# Stepwise changes to a nanobody against a sponge death domain-containing protein

The target is the death domain-containing protein of Amphimedon queenslandica.

Target sequence: MESHLDSRPSLAELMREVCLTAEWHHIGVMLDLDPDKLNAIHHSTTSVSDKTSDMYKLWLDSKPQATRRQLVEVLESMDLNRKALDYKKYLKGKITSFA

Starting nanobody (numbered sequentially, not by an antibody scheme): QVQLQESGGGLVQPGGSLRLSCAASGSFKVPFRMGWYRQAPGKQREQVATISYIQNTNYADSVKGRFTISRDNAKNTVYLQMNSLKPEDTAVYYCNARYSDGSPSMGESWGQGTQVTVSS

Computed backbone of the complex, before any changes:
Amino acid sequence: MESHLDSRPSLAELMREVCLTAEWHHIGVMLDLDPDKLNAIHHSTTSVSDKTSDMYKLWLDSKPQATRRQLVEVLESMDLNRKALDYKKYLKGKITSFA
Amino acid sequence: QVQLQESGGGLVQPGGSLRLSCAASGSFKVPFRMGWYRQAPGKQREQVATISYIQNTNYADSVKGRFTISRDNAKNTVYLQMNSLKPEDTAVYYCNARYSDGSPSMGESWGQGTQVTVSS
Repeated sequence: MESHLDSRPSLAELMREVCLTAEWHHIGVMLDLDPDKLNAIHHSTTSVSDKTSDMYKLWLDSKPQATRRQLVEVLESMDLNRKALDYKKYLKGKITSFA
Repeated sequence: QVQLQESGGGLVQPGGSLRLSCAASGSFKVPFRMGWYRQAPGKQREQVATISYIQNTNYADSVKGRFTISRDNAKNTVYLQMNSLKPEDTAVYYCNARYSDGSPSMGESWGQGTQVTVSS
């Protein structure tokens, strides 16, 4: 689990395992993303799912040192503890898998 | 509203060190960025150092290598370790915090400032 937490997530993993609704903008701010780019995503005509995807893409593209741990800590800072726990459980299952 | 309380300023000789602290309280909002700014008499306020919640730092060129910003997220406290101080570092140092209110608008708070004086 520790090595997976300090590794970079994929976009597909994030969209599958860390589903966001109203929280995507605040999470983007806590991940230190460019506020002008976050505002552009916010004002787009796309769905919340597409906005979440665009925020995750911005994170992964603009932060070469992005880690799963950063997202877990941001979720916990926003009192989104169920989401953080569920993601950590997914990552723990990934460590014990031989697939 | 985030409340900011600075400490650690004072008078120090050139080449000396000081450590500034600033604690954020009074709000349920966690600042996404905290930092230090300074203003010398007759000059505009300038950014000294900032640090994000995920520990990304930025420094003014004039302080790189001498100052270190750090952040304790559990205490919502930011620190500025100032080494190799020079007379030109003399200023009032202000703590700053920025936070999201759950919409695209953002809040900002400033401390009252702490005086740093570097002189013989």

All structures and outcomes are computed predictions, with nothing measured in the laboratory.

## Step 1: F32S and Y53E

With F32S and Y53E in place, predicted binding is far weaker than for the template, the best design so far and here the starting nanobody. In the binder, F32 of CDR1 rests on target V29 and M30. Y53 of CDR2 lies against target M30, E73, V74 and S77 and hydrogen-bonds to the E73 backbone.

The variant has no reliable placement on the target. It probably suffers from losing two aromatic rings and bringing a negative charge near target E73. Neither change is kept.

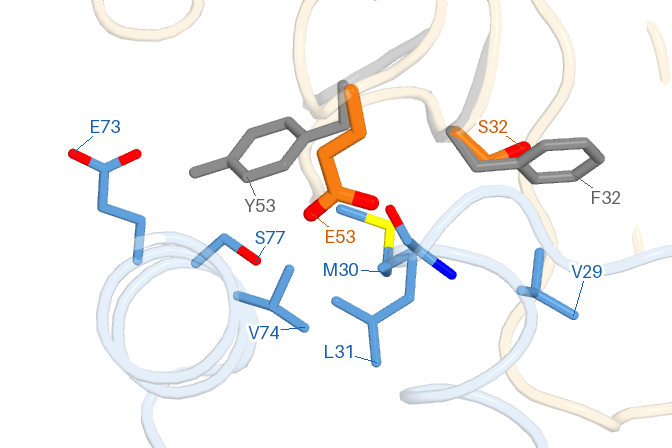
F32S and Y53E overlaid on the template pose near target V29, M30, E73 and V74, with old side chains gray, new ones orange and target residues blue. Only one of the repeated predictions is pictured each time, with dashes for its possible hydrogen bonds; the text counts only contacts that most of the models share.

## Step 2: S52D and Y53H

As a result of S52D and Y53H, much predicted affinity is lost. Binder S52 sits against target D32, so an aspartate there may be repelled, while histidine offers a smaller, more polar ring to the patch that binder Y53 covers. No dependable complex emerges to distinguish these explanations, and the template stands.

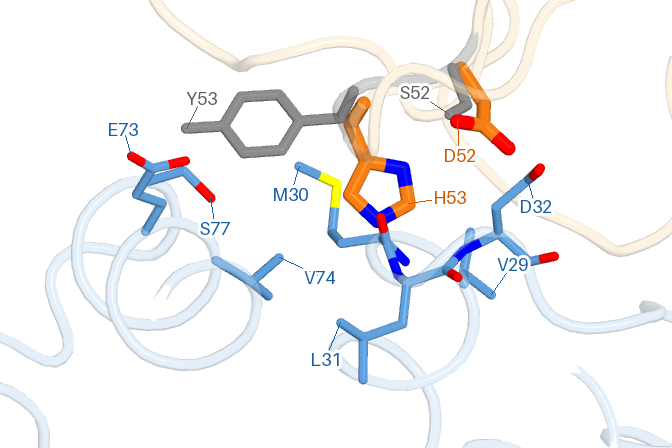
S52D and Y53H overlaid on the template pose, beside target M30, D32, E73, V74 and S77.

## Step 3: F32I and P104E

The F32I and P104E variant is predicted to associate far less readily than the template, and its position is uncertain. Binder P104 in CDR3 only grazes target H25 and H42. The likelier cause is therefore the exchange of a flat ring for a branched side chain over target V29 and M30, although neither change is tested alone. Both are dropped.

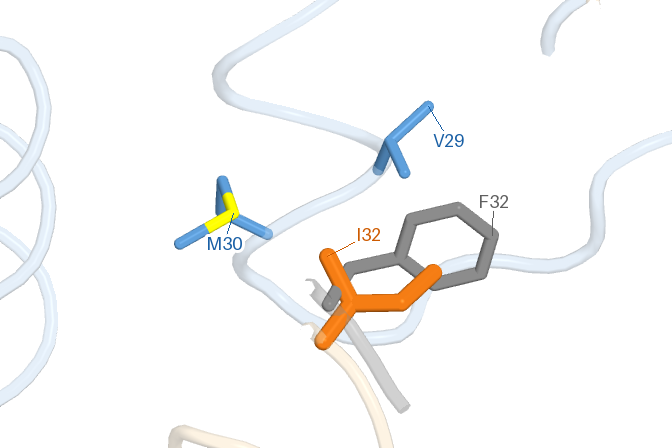
F32I beside target V29 and M30.

## Step 4: V30L and R33Y

With V30L and R33Y in place, modelled binding is much weaker, with no clear docking arrangement. In the template, binder V30 touches target M30 and binder R33 forms a salt bridge with target D32. Tyrosine cannot supply that charge pairing, and the longer leucine may also fit poorly. The template is unchanged.

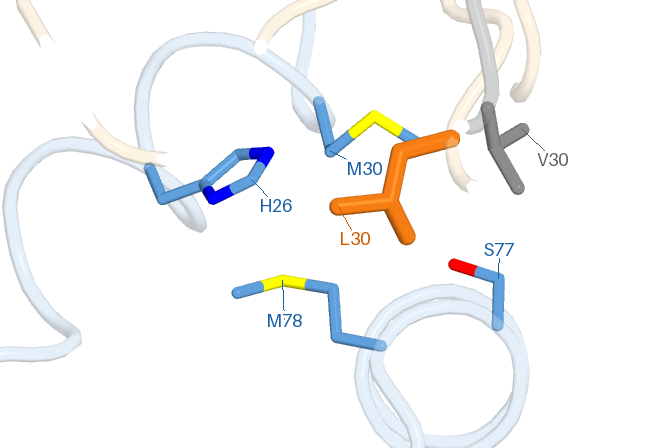
V30L among target H26, M30, S77 and M78.

## Step 5: S52V and S100L

After S52V and S100L, predicted affinity is essentially neither gained nor lost. Binder V52 meets target D32 as the serine does. In CDR3, L100 keeps the serine's contact with target H26 and also reaches V29, while binder P104 settles against target H25. Both changes appear tolerated, but the added contacts bring no evident benefit and neither is carried forward.

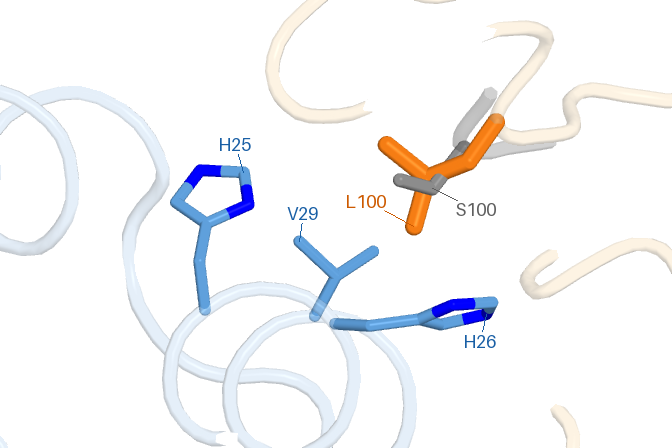
S100L beside target H25, H26 and V29.

## Step 6: I54S and P104V

The I54S and P104V variant is expected to associate much less readily than the template, and it cannot be placed with confidence. Binder I54 lies against target L31, D32 and Q70, and a small polar serine plausibly gives up that packing. Replacing the proline could also loosen CDR3. Both changes are discarded.

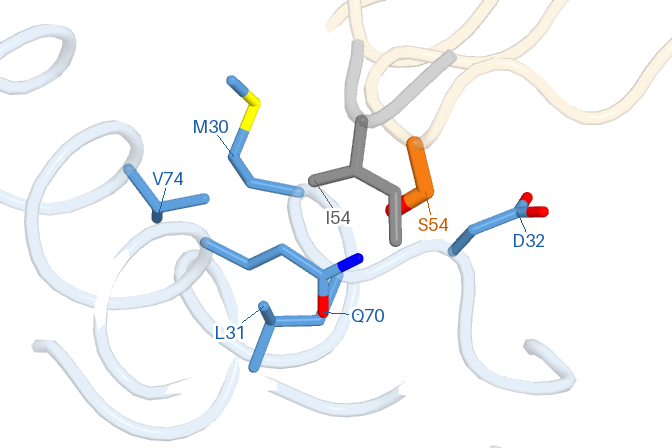
I54S near target L31, D32 and Q70.

## Step 7: F32L and P104Y

With F32L and P104Y in place, computed binding is far weaker, and the nanobody finds no well-defined position. Leucine remains hydrophobic but may not reproduce the fit of phenylalanine over target V29 and M30. As in step 3, binder P104 changes too, so an effect on CDR3 shape cannot be excluded. The template stays.

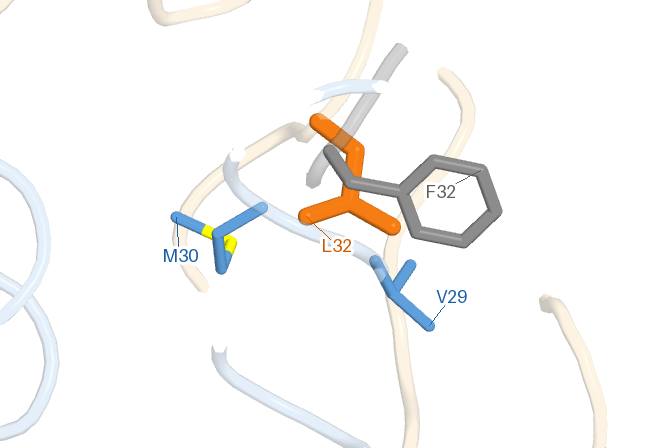
F32L next to target V29 and M30.

## Step 8: K29L and S100W

As a result of K29L and S100W, predicted affinity is gained. Binder position 29 makes no lasting target contact as either lysine or leucine. Where binder S100 touches only target H26, W100 spreads across H25, H26 and V29.

The broad indole ring suits a surface of histidine rings and a valine, making it the likelier source of the gain, though K29L may contribute indirectly. Both changes enter the template.

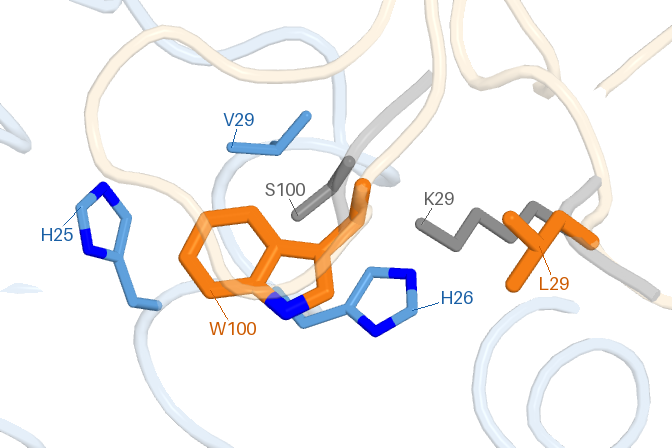
K29L and S100W, shown with target H25, H26 and V29.

## Step 9: F32W and Y53E

The F32W and Y53E variant is predicted to associate far less readily than the new template, and it yields no trustworthy complex. Glutamate again removes the binder ring that covers target M30 and V74 and puts an acid near E73. Tryptophan keeps binder position 32 aromatic but may be too large for its place on target V29 and M30. Neither is retained.

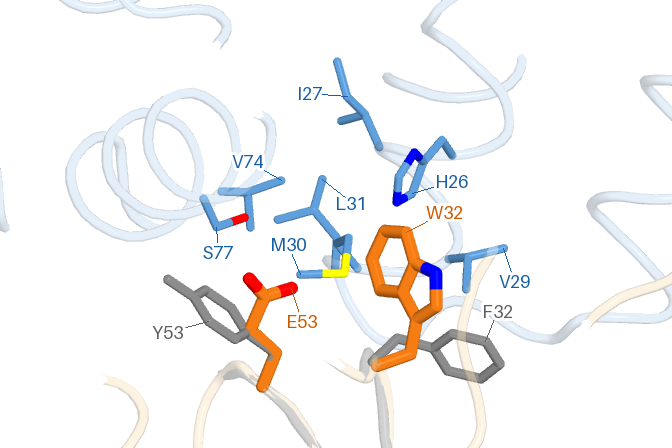
F32W and Y53E overlaid on the template pose, near target V29, M30, V74 and S77.

## Step 10: I54W and W100S

With I54W and W100S in place, modelled binding is far weaker and the bound arrangement is unresolved. W100S removes the indole that lies over target H25, H26 and V29, while I54W may crowd the space beside target L31, D32 and Q70. Either could contribute, and the template keeps I54 and W100.

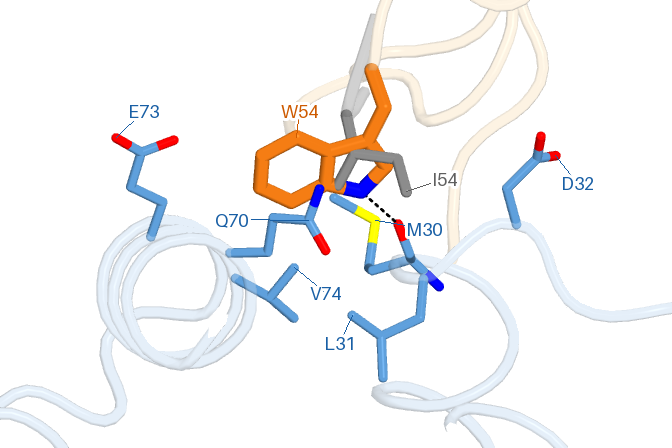
I54W among target L31, D32, Q70, E73 and V74.

## Step 11: V30R and S52T

As a result of V30R and S52T, predicted affinity is lost, though the nanobody still docks. Binder R30 contacts target S77 instead of M30, and binder T52 stays against target D32. Elsewhere, binder P104 gains contact with target H42, and binder Y53 loses its hydrogen bond to the target E73 backbone. The long arginine may disturb the neighboring packing, but the contacts do not establish a cause. The pair is set aside.

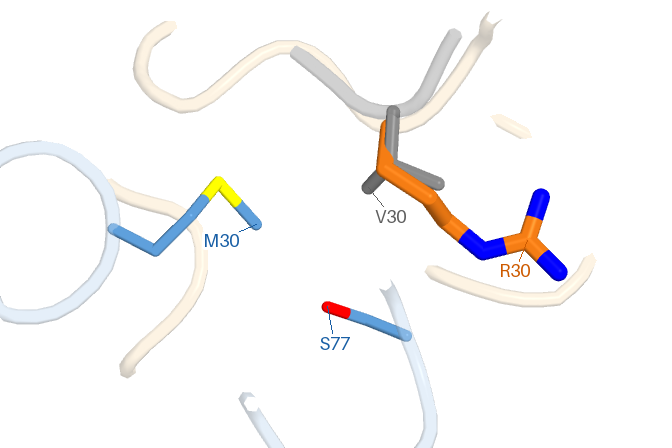
V30R beside target M30 and S77.

## Step 12: V30W and S52K

The V30W and S52K variant is expected to associate far less readily than the template, with no credible placement. Both changes put large side chains where compact ones meet the target, at M30 and D32 respectively. Lysine could in principle pair with target D32, but crowding at either site may outweigh any attraction. The template is unchanged.

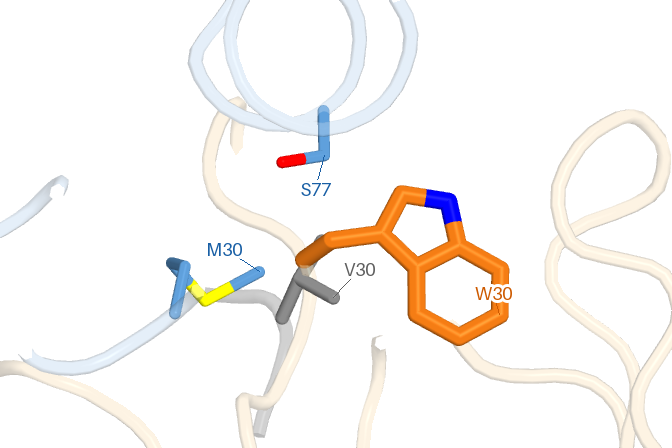
V30W next to target M30 and S77.

## Step 13: I54V and N56Y

With I54V and N56Y in place, predicted binding is stronger than for the template. Binder V54 keeps the isoleucine's contacts with target L31 and Q70 but no longer touches D32. Binder Y56 trades the asparagine's hydrogen bond to target D32 for packing against D32 and K63. The salt bridge from binder R33 to target D32, which has lapsed in the template, reappears.

The tyrosine ring plausibly extends the interface over these target loops, while valine preserves hydrophobic contact. Their separate shares are unknown, and both are carried forward.

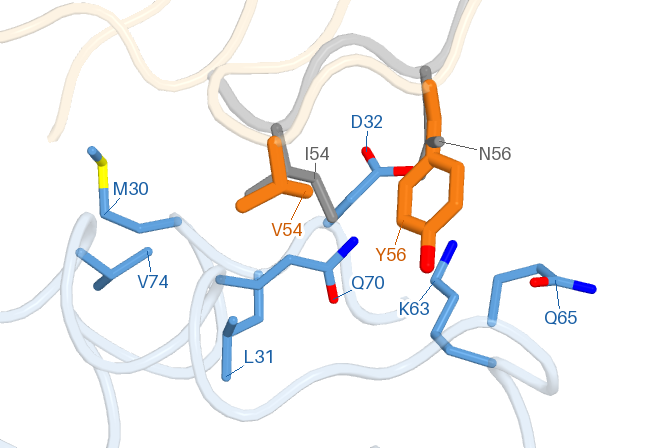
I54V and N56Y near target L31, D32, K63 and Q70.

## Step 14: Y53F and P104G

Following Y53F and P104G, computed affinity stays about level. Binder F53 covers target M30, E73, V74 and S77 as the tyrosine does, without the hydrogen bond to the E73 backbone. Binder position 104 has no persistent contact before or after, and the salt bridge from binder R33 to target D32 disappears. This suggests that the ring matters more than its hydroxyl, and that the proline and the salt bridge are dispensable here. Neither change is adopted at this step.

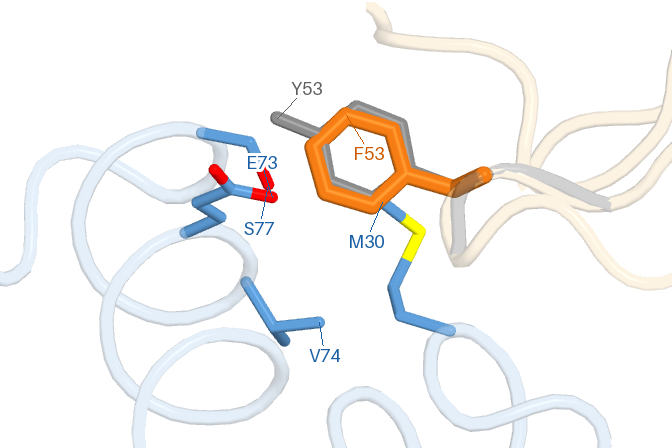
Y53F against target M30, E73, V74 and S77.

## Step 15: V30N and Y53F

The V30N and Y53F variant is predicted to associate more readily than the template. Binder V30 by now only brushes target M30 and S77, whereas N30 rests on S77 and hydrogen-bonds to its backbone. Binder F53 again keeps the ring contacts and gives up the bond to target E73.

Because Y53F brings no gain alongside P104G, the asparagine's new polar contact is the more plausible source of the improvement. Both changes join the template.

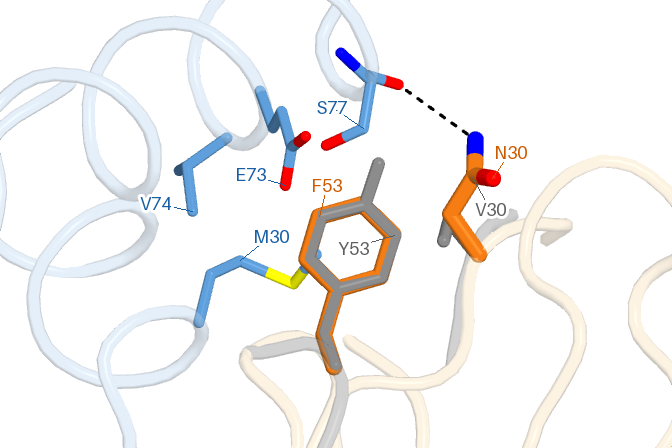
V30N and Y53F with target M30, E73, V74 and S77.

## Step 16: S52Q and F53L

With S52Q and F53L in place, modelled binding is much weaker, and no reliable complex forms. Leucine probably cannot cover target M30, E73, V74 and S77 as the ring does. Glutamine may also be too long for the space that binder S52 occupies beside target D32. Both changes are rejected.

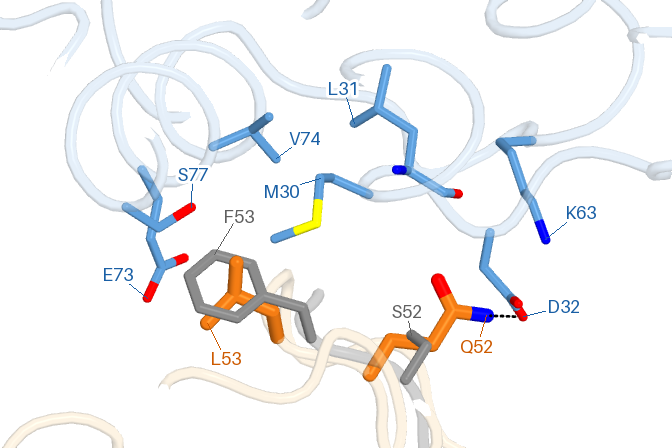
S52Q and F53L near target M30, D32, E73, V74 and S77.

## Step 17: F53L and Y56R

As a result of F53L and Y56R, predicted affinity falls sharply, and the nanobody shifts on the target. Binder L53 only skims target V29 and M30, and binder R56 lies on target M78, away from the tyrosine's partners D32 and K63. Binder V54 moves onto target M30, binder N30 loses its hold on target S77, and binder S52 leaves target D32.

Both variants carrying F53L fare badly, which suggests that the ring anchors the pose, although losing Y56 may also matter here. The template is retained.

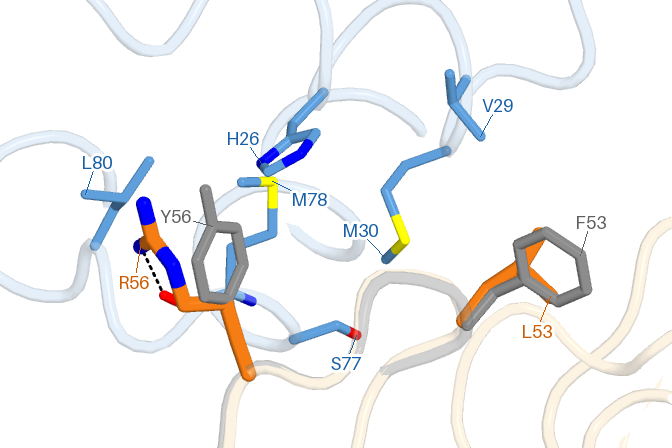
F53L and Y56R with the template binder overlaid on the new pose, near target V29, M30, S77 and M78.

## Final design

The best design is that of step 15, carrying K29L, V30N, Y53F, I54V, N56Y and S100W. Its predicted binding is far better than that of the starting nanobody, and its interface is modelled with confidence.

Final sequence: QVQLQESGGGLVQPGGSLRLSCAASGSFLNPFRMGWYRQAPGKQREQVATISFVQYTNYADSVKGRFTISRDNAKNTVYLQMNSLKPEDTAVYYCNARYWDGSPSMGESWGQGTQVTVSS

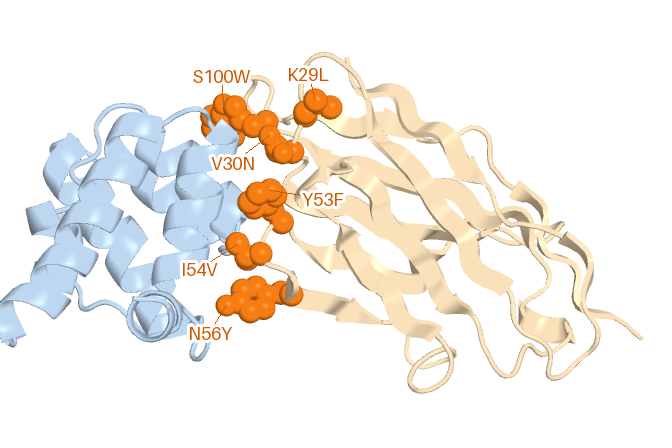
The whole final complex, with the target pale blue, the binder pale orange and side chains that differ from the start as orange spheres.

## What the target wants from a binder

The predictions favor aromatic side chains spread over the target's helical surface. Binder F53 covers target M30, E73, V74 and S77, where tyrosine also serves. Binder F32 rests on target V29 and M30, and binder W100 spans target H25, H26 and V29, with binder M106 also touching V29.

Around these rings, the favored design has an asparagine at binder position 30 to bond with the target S77 backbone, a modest branched hydrophobe at 54 against target L31 and Q70, and a tyrosine at 56 against target D32 and K63. Binder position 52, beside target D32, appears to suit a small, uncharged residue such as serine or valine.

The predictions disfavor variants that replace F32, put glutamate, histidine or leucine at binder position 53, place bulky residues at 30, introduce charged or long residues at 52, or use serine or tryptophan at 54. Keeping binder R33 is prudent, although its salt bridge comes and goes. Because every step pairs two changes, these preferences for single positions remain inferences.